# Side-chain swaps in a minibinder against destrin

The target is destrin: MASGVQVADEVCRIFYDMKVRKCSTPEEIKKRKKAVIFCLSADKKCIIVEEGKEILVGDVGVTITDPFKHFVGMLPEKDCRYALYDASFETKESRKEELMFFLWAPELAPLKSKMIYASSKDAIKKKFQGIKHECQANGPEDLNRACIAEKLGGSLIVAFEGCPV

The starting minibinder is: GREERIRRRMEEVLKVNLNTIRVKARKAREAMREGDFDYAIEKAEEVVEIIRMTREFSKEIAQ

Every structure and outcome here is a computed estimate, and none has been measured.

## Valine 16 to phenylalanine

Val16, on the binder's first helix, rests against destrin's Lys114 and Ala118. Is binding lost when it becomes phenylalanine?

Yes, predicted binding declines sharply, and the starting sequence remains our working design. The variant has no reliable placement on destrin, so we have no new contacts to read. The ring is probably too bulky for a spot where the helix lies close to the target.

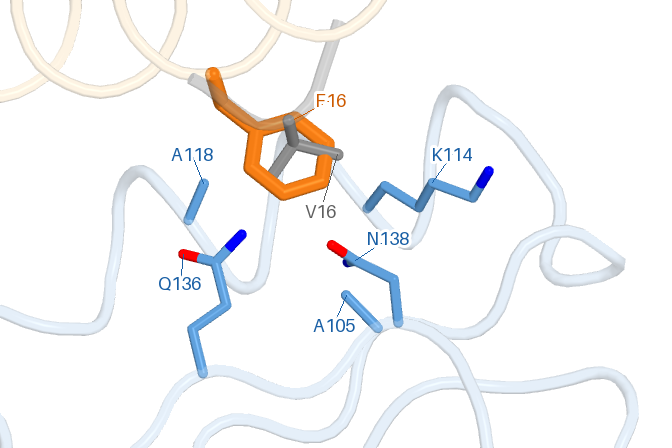
Valine 16 to phenylalanine, with the old side chain in gray, the new one in orange and destrin's residues, including Lys114 and Ala118, in blue. Throughout, dashed lines are the polar contacts of just the one model drawn; the description keeps to bonds found in a majority of the models.

## Methionine 53 to glutamate

On the binder's second helix, Met53 lies against destrin's Leu111 and Met115. How does a variant with glutamate here compare with the working design in affinity?

It is predicted to outperform it, and we carry Glu53 forward. The glutamate keeps the contact with Leu111 but gives up Met115, while binder Arg8 no longer sits near the like charge of destrin's Lys126. Perhaps glutamate's carbon stem supplies enough packing while its charged tip stays in water; the eased repulsion may also help.

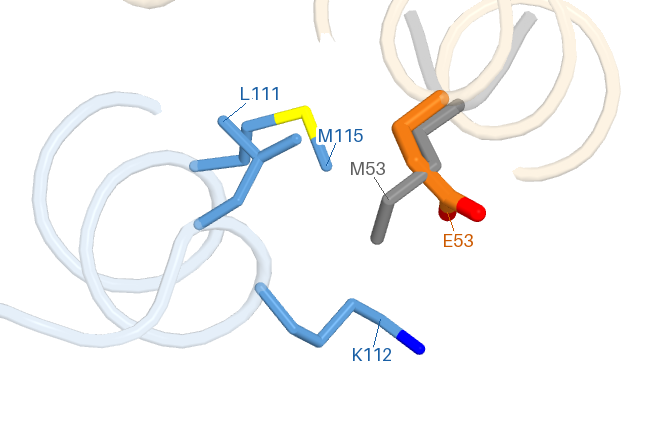
Methionine 53 to glutamate, beside destrin's Leu111, Lys112 and Met115.

## Glutamate 53 to leucine

Binder Glu53 now leans on destrin's Leu111. Would leucine in its place be a gain or a loss for binding?

A large predicted loss, so Glu53 stays. No dependable complex emerges. Methionine and glutamate are both unbranched along their stems, so leucine's fork may fit badly here, however well its greasiness seems to match.

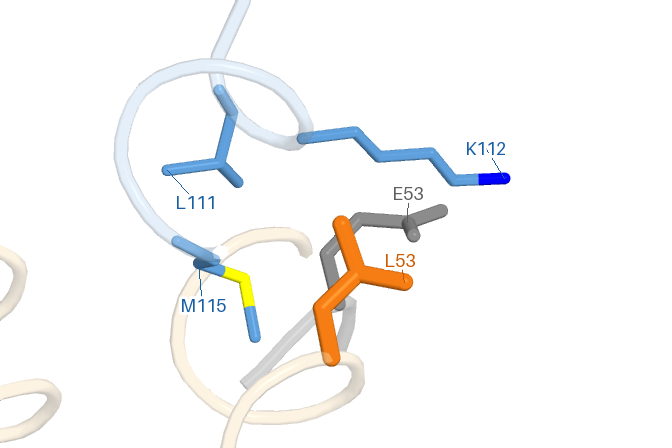
Glutamate 53 to leucine, beside destrin's Leu111, Lys112 and Met115.

## Glutamate 49 to isoleucine

Glu49, on the binder's second helix, only grazes destrin's Leu111. Does isoleucine make the binder stickier?

No, it is modelled as less sticky, and we keep the glutamate. Isoleucine makes no more of Leu111, binder Lys15 comes near destrin's similarly charged Lys121, and binder Arg9 loses its hydrogen bond to the backbone of destrin's Ala2. Those distant shifts may account for the decline.

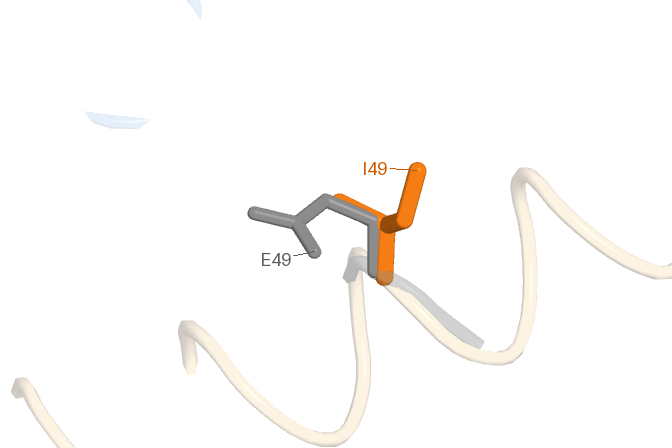
Glutamate 49 to isoleucine, with no destrin residue near enough to draw.

## Valine 23 to histidine

Val23, on the binder's first helix, brushes destrin's Glu107. Is binding lost with histidine there?

Yes, computed binding declines, and Val23 stays. Histidine finds no lasting partner, and the bond from binder Arg9 to destrin's Ala2 again disappears. The larger, more polar ring may nudge the helix while adding nothing in return.

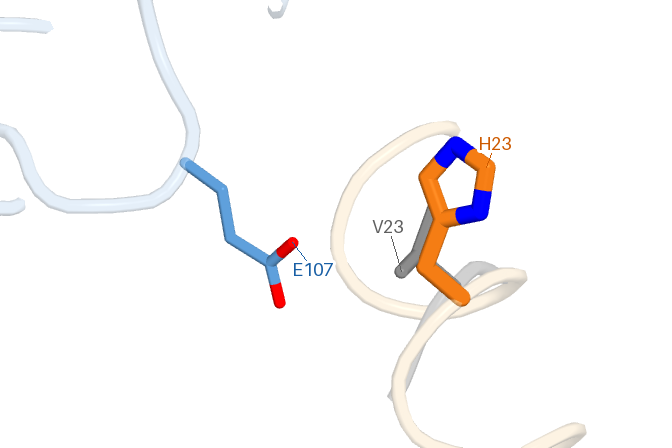
Valine 23 to histidine, near destrin's Glu107.

## Threonine 54 to phenylalanine

Thr54, on the binder's second helix, makes only glancing contact with destrin's Met115. Take a moment: how would phenylalanine here compare with the working design?

It falls far short in predicted affinity, and we keep the threonine. The binder no longer settles convincingly on destrin. A light contact need not mean spare room, and the ring may crowd either Met115 or the binder's own helices.

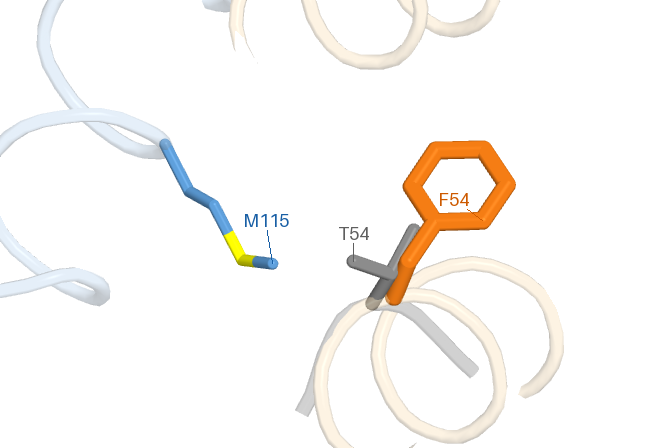
Threonine 54 to phenylalanine, near destrin's Met115.

## Valine 16 to asparagine

This round returns to binder Val16, set against destrin's Lys114 and Ala118. Would asparagine, similar in size but polar, be a gain or a loss?

A heavy loss in the prediction, with no trustworthy bound arrangement, so Val16 remains. Burying an amide without hydrogen-bond partners is generally costly. Taken with the phenylalanine result, this suggests that the position needs a side chain both compact and nonpolar.

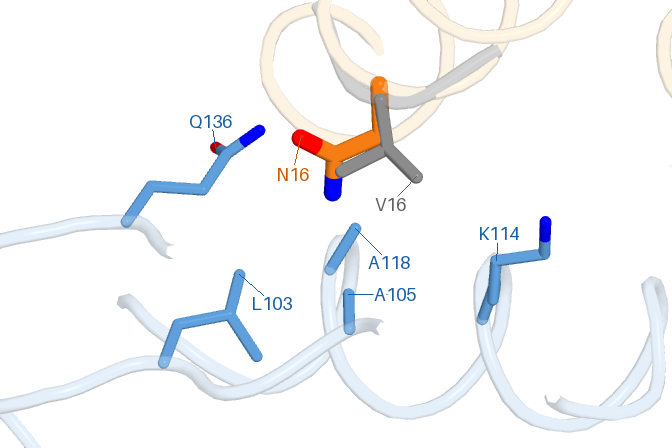
Valine 16 to asparagine, laid onto the earlier design's pose, among destrin residues including Lys114 and Ala118.

## Glutamate 60 to methionine

In the working design, Glu60 on the second helix just reaches destrin's Lys112. Does methionine make the binder stickier?

No, it is expected to be less sticky, and the swap is dropped. Methionine holds no steady contact, binder Asn17 comes off destrin's Met115, and binder Phe57 comes off destrin's Ile116. Even a loose attraction between glutamate and lysine may help seat this end of the helix.

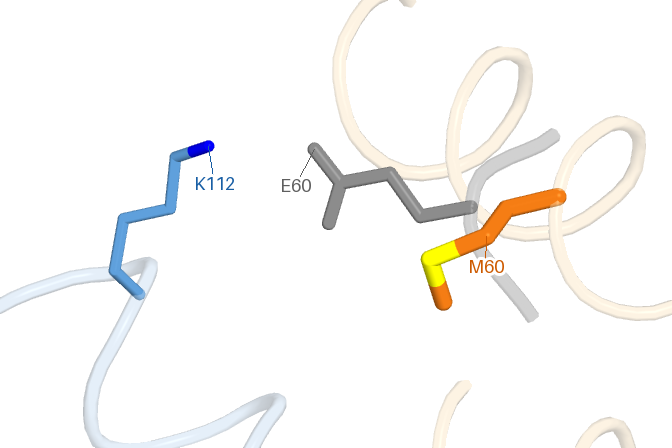
Glutamate 60 to methionine, near destrin's Lys112.

## Arginine 2 to tyrosine

Arg2, at the start of the binder's first helix, has no regular partner on destrin. Is binding lost when it becomes tyrosine?

No, predicted binding is about the same, and the working design keeps Arg2. Tyrosine also leaves the target alone, which probably explains why such different chemistry matters so little.

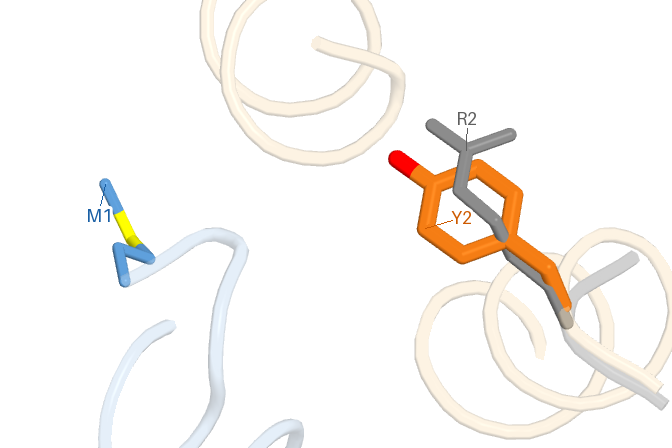
Arginine 2 to tyrosine, shown with destrin's Met1.

## Methionine 10 to glutamine

Met10, also on the binder's first helix, makes no sustained contact with destrin either. Where does a glutamine variant stand against the working design?

It comes out ahead in computed affinity, and Gln10 is carried forward. Glutamine does not engage destrin itself. Elsewhere, binder Glu53 picks up destrin's Met115, binder Phe57 leaves destrin's Ser119, and binder Lys15 approaches the like charge of destrin's Lys121. These mixed changes do not clearly explain the gain.

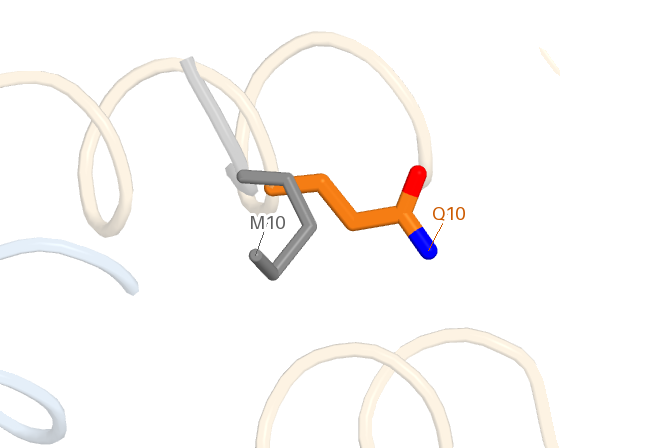
Methionine 10 to glutamine, with no destrin residue within drawing range.

## Phenylalanine 57 to valine

Phe57, on the binder's second helix, spreads across destrin's Lys112, Met115 and Ile116. Would valine be a gain or a loss?

A steep loss in modelled binding, and Phe57 stays. The variant cannot be placed on destrin with any assurance. Valine is hydrophobic too, but presumably too short to cover the patch that the ring spans.

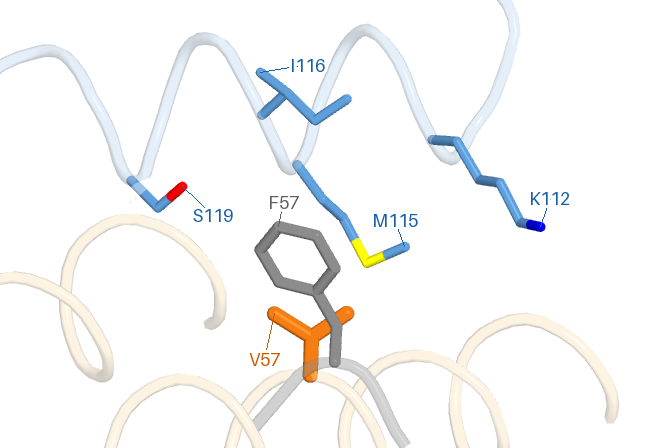
Phenylalanine 57 to valine, facing destrin's Lys112, Met115, Ile116 and Ser119.

## Isoleucine 50 to valine

Ile50, on the same binder helix, presses against destrin's Leu111. Does trimming it to valine make the binder stickier?

No, it is predicted to be about equally sticky, so we keep Ile50. Valine still reaches Leu111, suggesting that isoleucine's extra carbon contributes little.

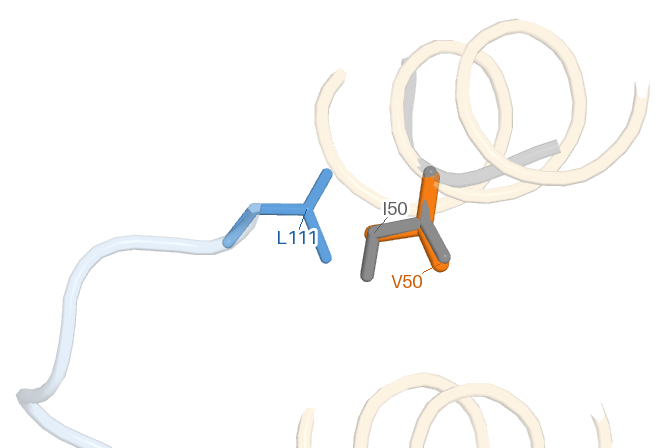
Isoleucine 50 to valine, beside destrin's Leu111.

## Threonine 20 to aspartate

Thr20, on the binder's first helix, forms a hydrogen bond with destrin's Lys114. Is binding lost with aspartate?

No, it is roughly preserved in the prediction, and Thr20 remains. Aspartate makes a salt bridge with Lys114 but also sits near destrin's negative Glu107. The attraction and repulsion plausibly cancel.

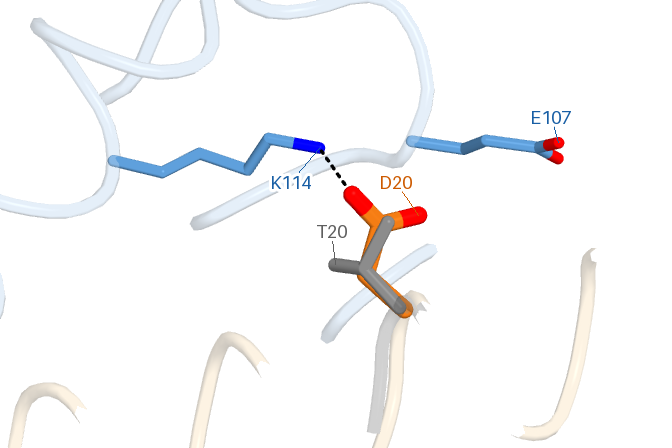
Threonine 20 to aspartate, near destrin's Glu107 and Lys114.

## Threonine 20 to tryptophan

Suppose binder Thr20, with its hydrogen bond to destrin's Lys114, becomes tryptophan instead. How does that compare with the working design?

It matches it closely in expected affinity, and again we keep threonine. The ring lies against destrin's Pro106, Glu107, Lys114 and Asn138, and binder Arg5 escapes the like charge of destrin's Lys126. However, binder Glu12 and Val16 lose their packing against destrin's Lys121 and Lys114, respectively. The new contacts seem to come at the price of old ones.

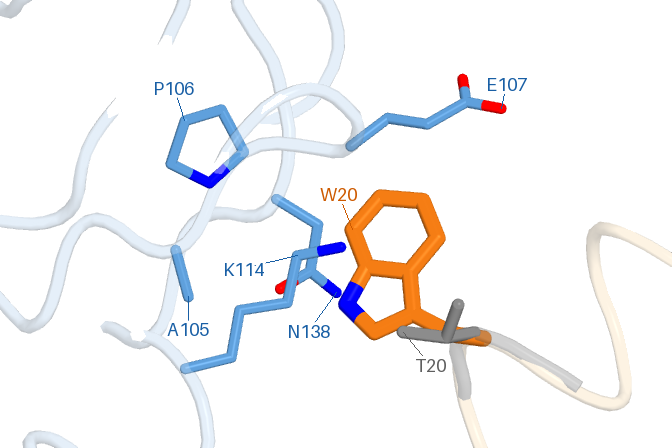
Threonine 20 to tryptophan, among destrin's Ala105, Pro106, Glu107, Lys114 and Asn138.

## Arginine 9 to leucine

Arg9, on the binder's first helix, hydrogen-bonds to the backbone of destrin's Ala2 and Ser119 and rests against that serine. Would leucine be a gain or a loss?

A predicted loss, so Arg9 stays. Leucine settles against destrin's Asp122 instead. Binder Glu53 slips off destrin's Met115, though binder Lys15 also moves clear of destrin's positive Lys121. The likeliest cost is the missing hydrogen bonds, which a hydrocarbon side chain cannot supply.

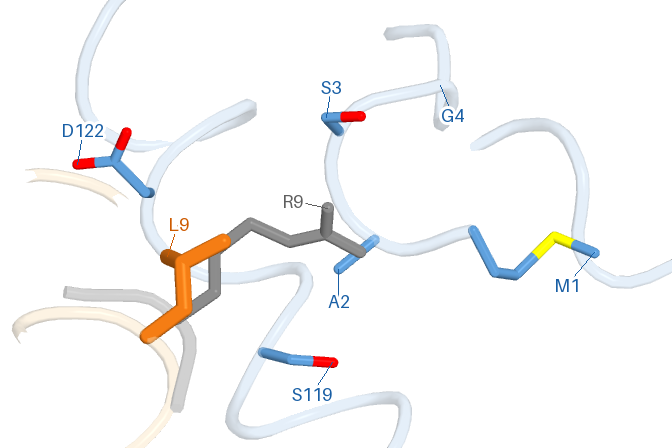
Arginine 9 to leucine, with destrin residues including Ala2, Ser119 and Asp122.

## Glutamate 12 to aspartate

Glu12, on the binder's first helix, lies against destrin's Ala118 and Lys121 and forms a salt bridge with the lysine. Does the shorter aspartate make the binder stickier?

Yes, it is modelled as stickier, and Asp12 joins the working design. Aspartate keeps the packing and the salt bridge, while binder Val13 gains destrin's Ala118 and binder Asn19 gains destrin's Asn138. Binder Lys15 leaves the like charge of Lys121, and binder Phe57 lets go of destrin's Lys112. A shorter link to the same partner may draw the first helix closer.

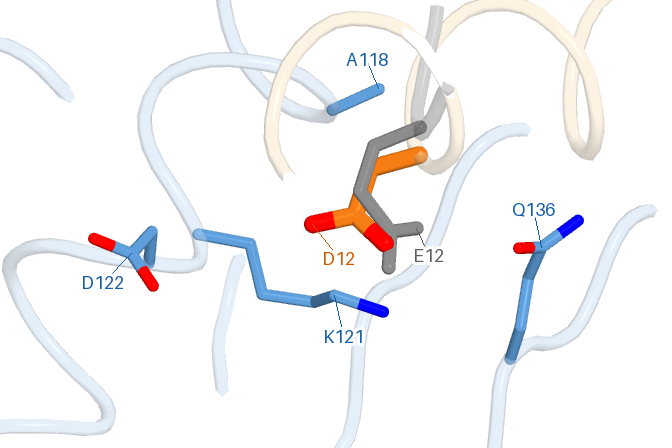
Glutamate 12 to aspartate, beside destrin's Ala118, Lys121, Asp122 and Gln136.

## The swaps taken together

The best design combines methionine 53 to glutamate, methionine 10 to glutamine and glutamate 12 to aspartate. It is predicted to bind far better than the start, with a confidently modelled interface.

Its sequence is: GREERIRRRQEDVLKVNLNTIRVKARKAREAMREGDFDYAIEKAEEVVEIIRETREFSKEIAQ

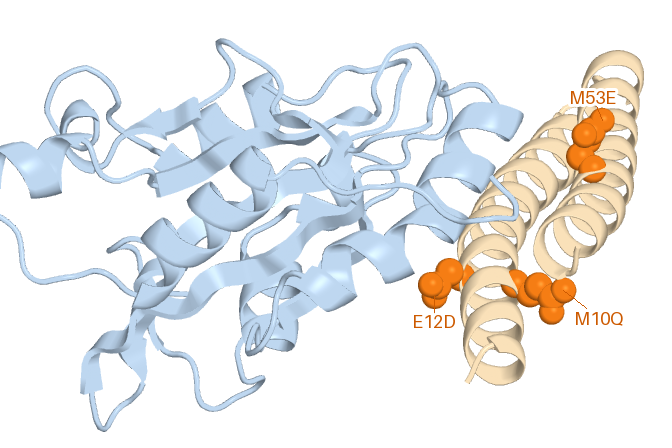
The whole final complex, with destrin in pale blue, the binder in pale orange and the side chains that differ from the start as orange spheres.

So what does destrin want from a binder? The predictions favor close packing along its helical stretch from Leu111 to Ser119. On the binder, that means a compact nonpolar residue at 16, supported by Val13, and a broad ring at 57. Position 50 accepts isoleucine or valine, while 53 does better with glutamate than with methionine or leucine.

Around that core, they favor arginine at binder position 9 to bond with destrin's backbone, and a short acid at 12 to pair with destrin's Lys121. They also prefer glutamates at binder positions 49 and 60 and, for unclear reasons, glutamine at 10. Positions 2 and 20 tolerate the swaps tried.

In the binder, the predictions argue most strongly against phenylalanine at 16 or 54, a polar amide at 16, leucine at 53 and shrinking Phe57. They also disfavor histidine at 23 and trading the charged residues at 9, 49 and 60 for nonpolar ones.